A minibinder for the copper chaperone PCu(A)C

PCu(A)C is a bacterial copper chaperone, here from Actinomycetes. Its binding site for the minibinder is a patch of strands rich in methionine and histidine, bordered by loops that offer charged side chains and exposed backbone.

Target sequence: MSPFRRRALYGAGLAAALTAGTVLVGCGSDGPAAVARLSVVDSYIPAPASPGGMAAGYLTVRNTGAGSDELIAVRSPGASSVTMHRSTERTMEEVPSLPVPANGELQLARGGNHLMIMGWTKAPVVGDRLELELTFAKGETIAVQVPVESLTYRPGSK

The binder has 91 residues and meets this site mainly through its second helix, where all the mutations lie.

Starting sequence: SIKIKIYKIRIKINKKMEKKLRKIWKKIKKKALKAIKELKEAGLIKAYEKLKGAYENTKDVYYEMLTQIMGEILFNKIMARMQKIIEALNQ

Predicted structure:
């Protein structure tokens, strides 16, 4: 009788042992309290097509920390309202928050998640900057000066 | 009220504009992608690159305008709802 035939029953037991061993090695993920480490890059606002009209806002929130966070509010002294949206080509929906994954990023880009900016204190033109104050669920607030750009602007093309 | 009626008229106008914009874009996209493919297959590389660049710029403008129109529709829906609440409280 070959040792391979006893391996059918032994193989089931070995798989359970390997699975239990893998689970025990994976339990080391209970490290120190995870915190977010946030920064904002690549921000811009395409100028509204009609003067003083509603505009979208785009930016990337980078998180180099092991803890996640959420963008829960955006405000500006230069606008009466800034709201957060999830969209596809067919639909747009206002959302109360946008997640910022650990060791990842929240990307606001054309055709995806974005800000809507309305009620400008003065109608924006290309070359203007709008201050946005981003508030995160874990308590951090980040202020950025966001340039108003042309409708054909792409990040990194300056 | 007059305010609610104005919000609803803006929604109607913007929905009409959205439909028209999507229809125009569908035609432009179909024609442009066909022409881009034909130029590439003919080996007309400079014309291909120029037309592809113009297409991508037009696509960016389309998506931005669509985003603005859809945002206007949502905003006016919210404003109409809020105005109804305000008027109910003032009676």

All structures and binding outcomes are computational estimates, not measurements. Each design is made from and compared with the baseline, the best design so far.

With D60L, the binder is predicted to bind more avidly. Its Asp60 forms salt bridges with target Arg110 and Arg154, whereas leucine rests against both and against Thr152. Despite the nearby charges, a modest nonpolar residue seems to suit the position better. This becomes the baseline.

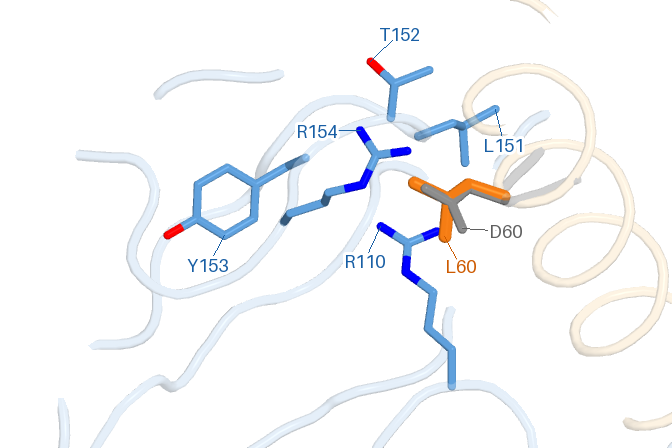
D60L, with the old side chain gray, the new one orange, and target residues including Arg110, Thr152 and Arg154 blue. These views use one predicted model apiece and draw its polar contacts as dashes; the text counts only contacts that most of the models share.

N57G reduces predicted binding and is dropped. The binder's asparagine touches target Thr152 and hydrogen-bonds to Arg154. Glycine keeps only a glancing contact with the latter and may also loosen the helix.

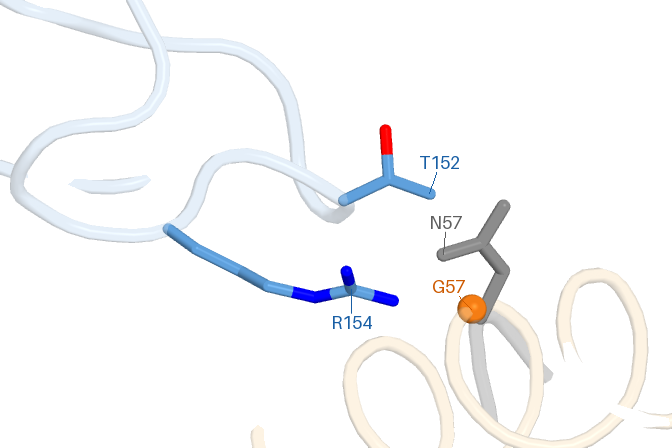
N57G beside target Thr152 and Arg154.

Pairing L66R with Q68R is a predicted improvement. Binder Leu66 hardly reaches the target, but arginine, a long hydrogen-bond donor, engages the backbone of target Thr88 and Glu89. Binder Arg68 stays against target Pro48, while its backbone partners change from Ala47 and Ala49 to Pro46 and Ala47. Either mutation could be responsible, and both enter the baseline.

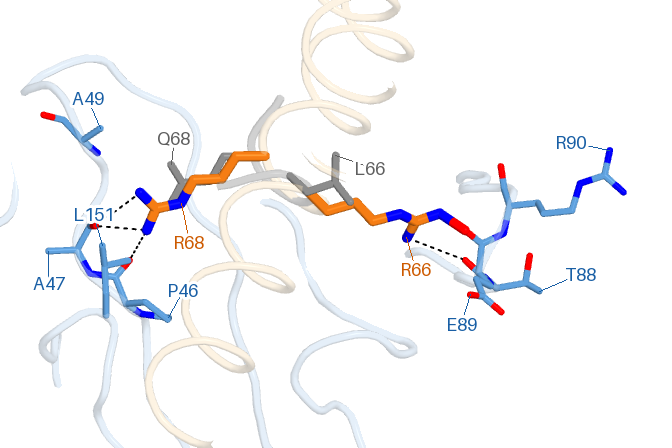
L66R and Q68R with target Pro46, Ala47, Thr88 and Glu89.

With V61L and R66N, the binder is expected to bind far less avidly, and no reliable pose emerges. Asparagine may be too short for the backbone bonds of binder Arg66, but the larger residue at position 61, previously a marginal contact, could also interfere.

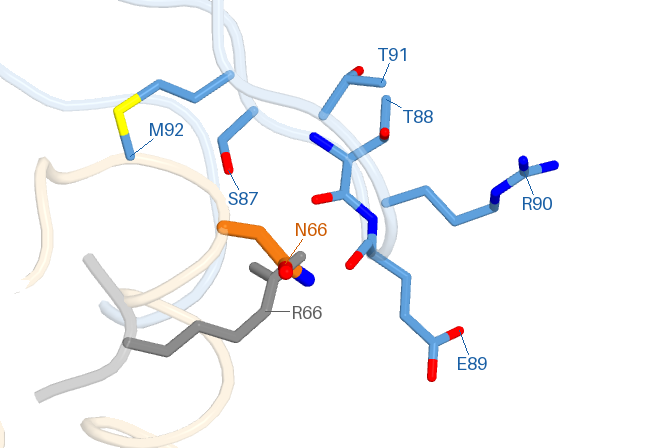
R66N laid onto the baseline pose, near target Thr88, Glu89 and Arg90.

Together, V61L and E64V sharply reduce computed binding, again leaving the pose uncertain. In the baseline, binder Glu64 lies against target Pro46, Tyr58 and Leu151, hydrogen-bonds to Tyr58 and forms a salt bridge with Arg110. Valine can make neither polar bond, though V61L may share the blame.

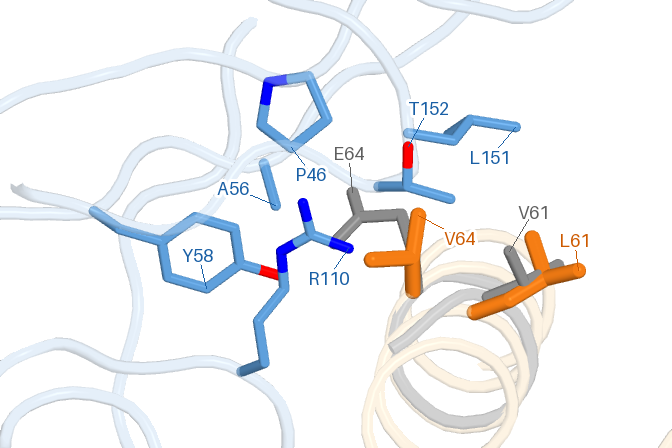
E64V and V61L laid onto the baseline pose, near target Tyr58, Arg110 and Leu151.

L60Y with Y63K is a predicted setback. Binder Tyr60 adds hydrogen bonds to target Tyr44 and the Tyr153 backbone, while binder Lys63 keeps the old contact with target Arg110 but loses Gly111. A positive charge beside that arginine, or the bulk at position 60, may outweigh the new bonds.

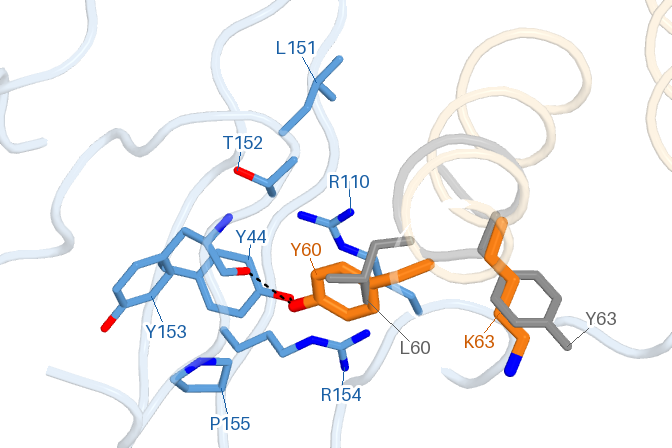
L60Y and Y63K with target Tyr44, Arg110 and Tyr153.

With N57Y and R68V, modelled binding is much weaker. Binder Tyr57 still touches target Thr152 but lacks the hydrogen bond to Arg154. Binder Val68 meets target Met54 and gives up the backbone bonds to Pro46 and Ala47. Both polar losses plausibly contribute.

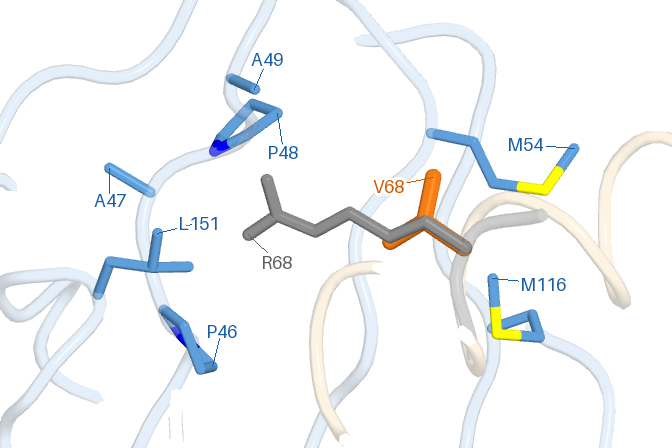
R68V near target Pro46, Ala47 and Met54.

In this binder, T67Y and M70L greatly reduce predicted binding, and the complex cannot be placed with confidence. In the baseline, binder Thr67 fits against target Met92 and His114, and binder Met70 against target Thr91 and Met92. A large ring or a branched leucine may disturb that fit.

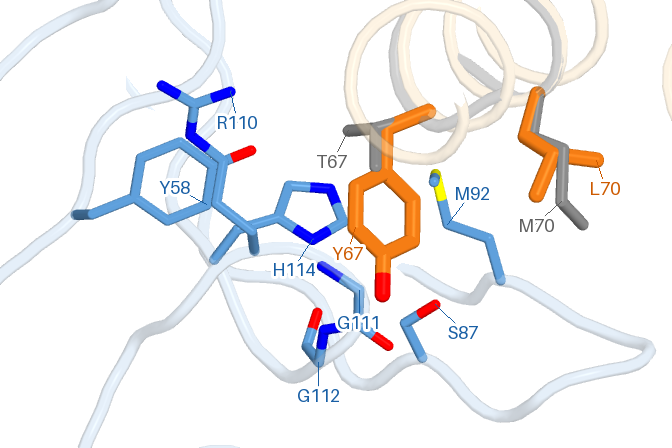
T67Y and M70L laid onto the baseline pose, near target Met92 and His114.

E64Y with I78K is expected to be a large setback. The binder shifts, bringing its Tyr64 among target Met54, His85, Met92, Met116 and Met118, away from the glutamate's partners. Binder Arg68 loses its loop contacts, and Lys78, replacing an isoleucine that grazes target Glu94, finds no steady partner. Glutamate may help hold the helix in register.

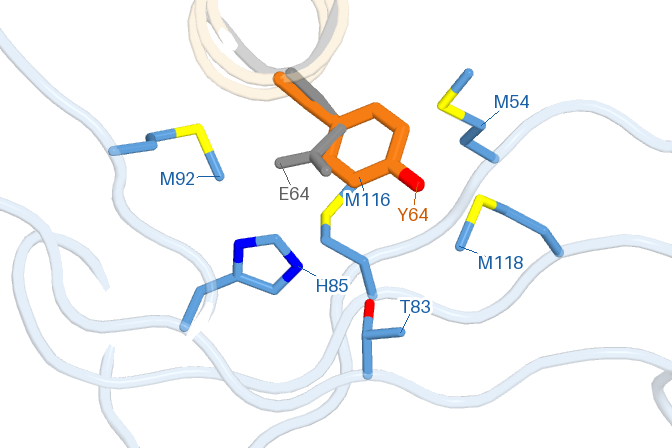
E64Y near target His85, Met92 and Met116, with the old binder laid onto the new pose.

With L60Y and F75W, the binder is predicted to bind far less avidly. Its Tyr60 again bonds to target Tyr44 and Tyr153, but contact with Thr152 is lost. Tryptophan covers target Met54 and Met118, as phenylalanine does. The contacts do not explain so large a decline.

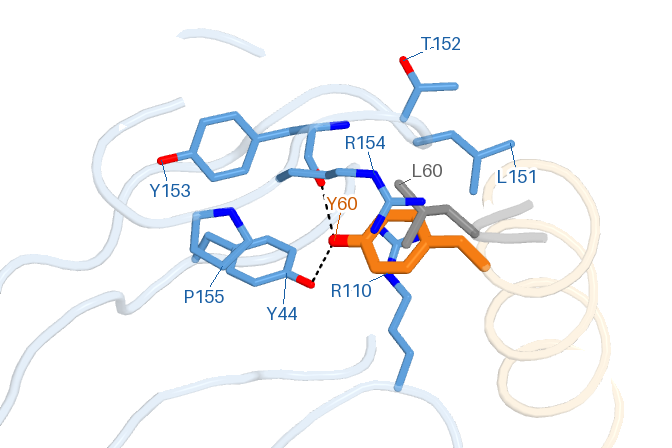
L60Y with target Tyr44, Thr152 and Tyr153.

R68Y alone reduces computed binding. The ring only skims the target around Pro48, and the bonds to the Pro46 and Ala47 backbone disappear. This suggests that the position needs flexible hydrogen-bond donors more than bulk.

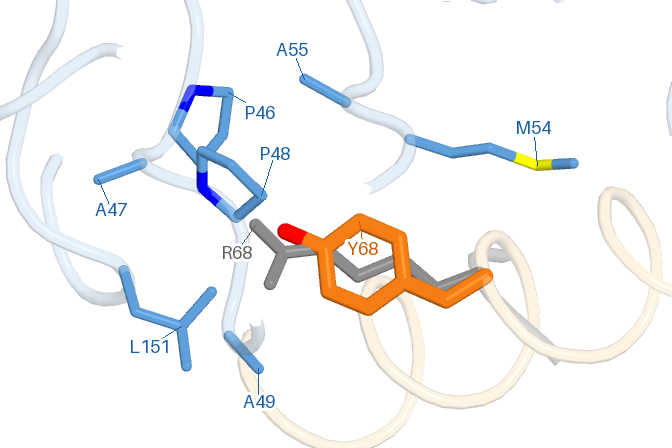
R68Y beside target Pro46, Ala47 and Pro48.

E64R with L74H is a severe predicted setback, with no dependable pose. Arginine would put a positive charge opposite target Arg110, while histidine replaces a leucine that brushes target His85, Glu93 and Glu94. This pair cannot separate the two effects.

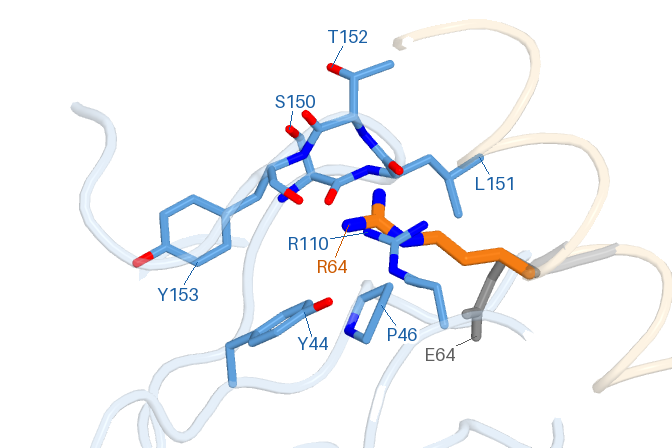
E64R laid onto the baseline pose, near target Pro46, Arg110 and Leu151.

With E64Q and E72D, binding is expected to be far weaker, and the pose is again unresolved. Glutamine has glutamate's shape but lacks the charge to pair with target Arg110, and aspartate shortens a side chain that rests on target Met54. Either conservative change could matter.

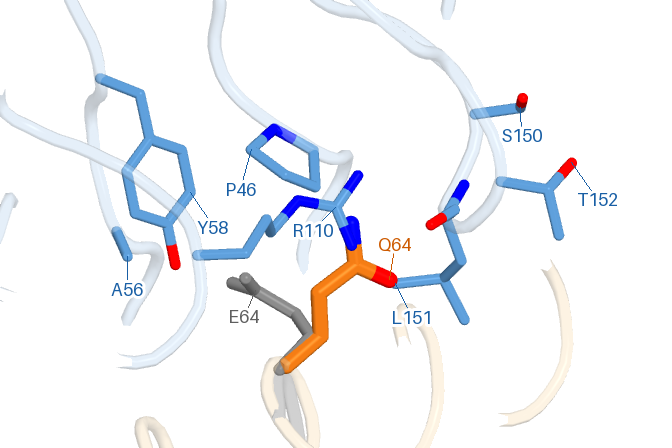
E64Q laid onto the baseline pose, near target Tyr58 and Arg110.

Together, Y63Q and I78K boost predicted binding. Glutamine preserves tyrosine's contacts with target Arg110 and Gly111, while lysine turns a faint contact with target Glu94 into a salt bridge. Binder Glu64 also gains a bond to the backbone of target Ala56, and binder Leu74 settles on target Met92. The new charge pair is a plausible cause, though neither mutation is isolated. Both join the baseline.

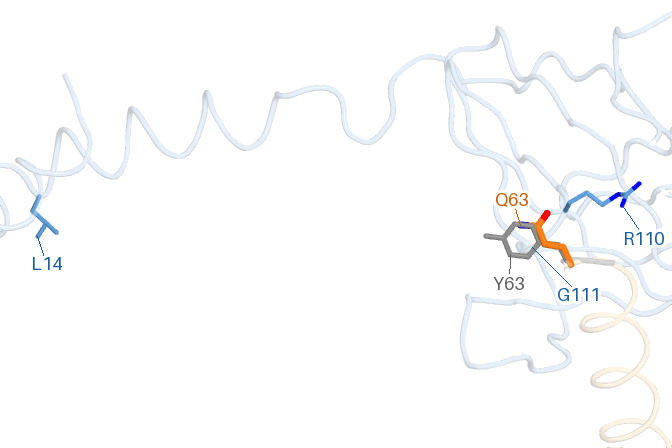
Y63Q beside target Arg110 and Gly111.

E56D with T67Y is a large computed setback. Either acid at binder position 56 scarcely meets target Arg154. Binder Tyr67 trades target Met92 for Tyr58 and bonds to Ser87 and the Gly111 backbone, but binder Leu60 and Gln63 each lose an interaction with target Arg110. The ring may be displacing its neighbours.

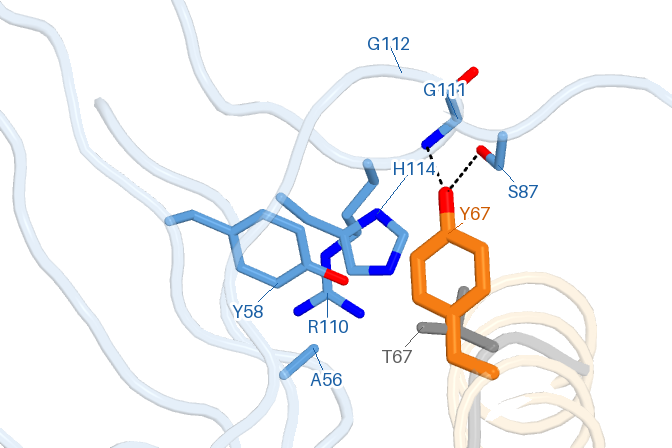
T67Y among target Tyr58, Ser87, Gly111 and His114.

With E64R alone, the binder is predicted to bind far less avidly and has no credible pose. This mutation is therefore sufficient for a large loss, probably because it replaces attraction to target Arg110 with repulsion and disrupts the bonds to Tyr58 and Ala56.

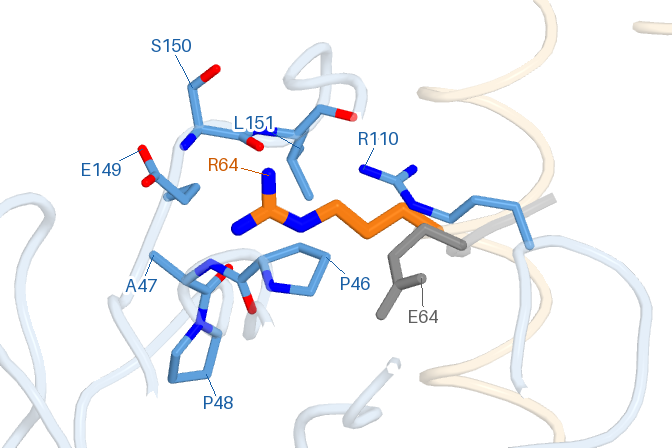
E64R laid onto the baseline pose, beside target Pro46, Arg110 and Leu151.

L60A and T67I together reduce modelled binding. Alanine keeps target Arg110 as its only packing partner. Isoleucine adds target Ala56 and Met116 to threonine's contacts, but removes a hydroxyl and takes more room. Binder Glu64 loses its bond to target Ala56.

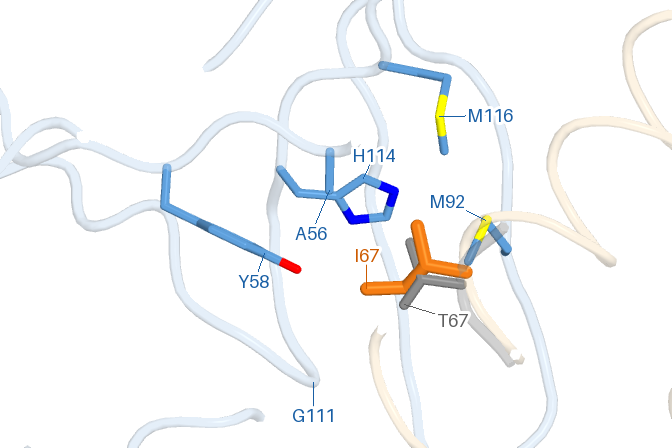
T67I among target Ala56, Met92, His114 and Met116.

L60A alone is predicted to be a wash, so the baseline keeps leucine. Losing its packing on target Thr152 and Arg154 apparently costs little, as does losing the bond from binder Glu64 to target Ala56. This points to T67I as the liability in the preceding design, and suggests that D60L helps mainly by removing aspartate.

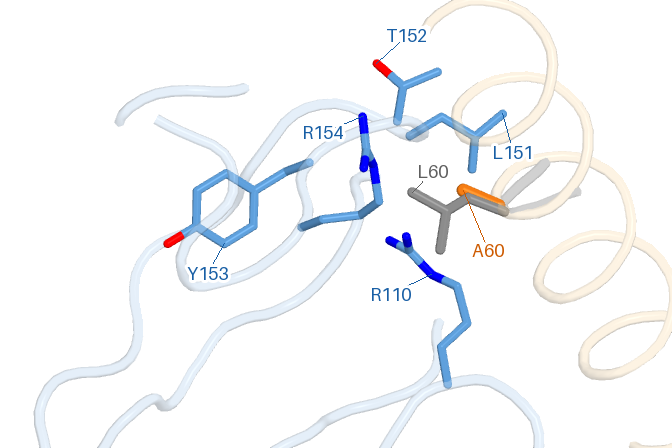
L60A near target Arg110, Thr152 and Arg154.

The best design carries D60L, Y63Q, L66R, Q68R and I78K. It ranks far above the start in predicted binding, with a confidently modelled interface.

Final sequence: SIKIKIYKIRIKINKKMEKKLRKIWKKIKKKALKAIKELKEAGLIKAYEKLKGAYENTKLVYQEMRTRIMGEILFNKKMARMQKIIEALNQ

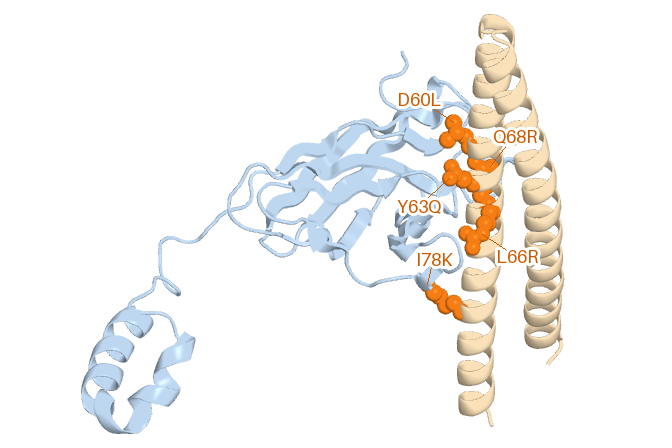
The final complex, with the target pale blue, the binder pale orange and side chains that differ from the start as orange spheres.

For this target, the predictions favor a helix with glutamate at position 64, facing target Tyr58 and Arg110, and arginine at 68, reaching the backbone of target Pro46 and Ala47. Single mutations support both, as they do asparagine over glycine at 57 and leucine or alanine at 60. Support for arginine at 66, glutamine at 63 and lysine at 78, opposite target Glu94, comes only from paired mutations. A compact threonine suits position 67, while binder Met70, Glu72, Leu74 and Phe75 cover the target's methionines, though their separate contributions are untested.

The predictions disfavor charge reversal at binder position 64, aspartate at 60, tyrosine at 68 and probably larger residues at 67. Every design with tyrosine at 60 or 67 ranks lower, even where the ring adds hydrogen bonds, so extra contacts alone are a poor guide to predicted binding.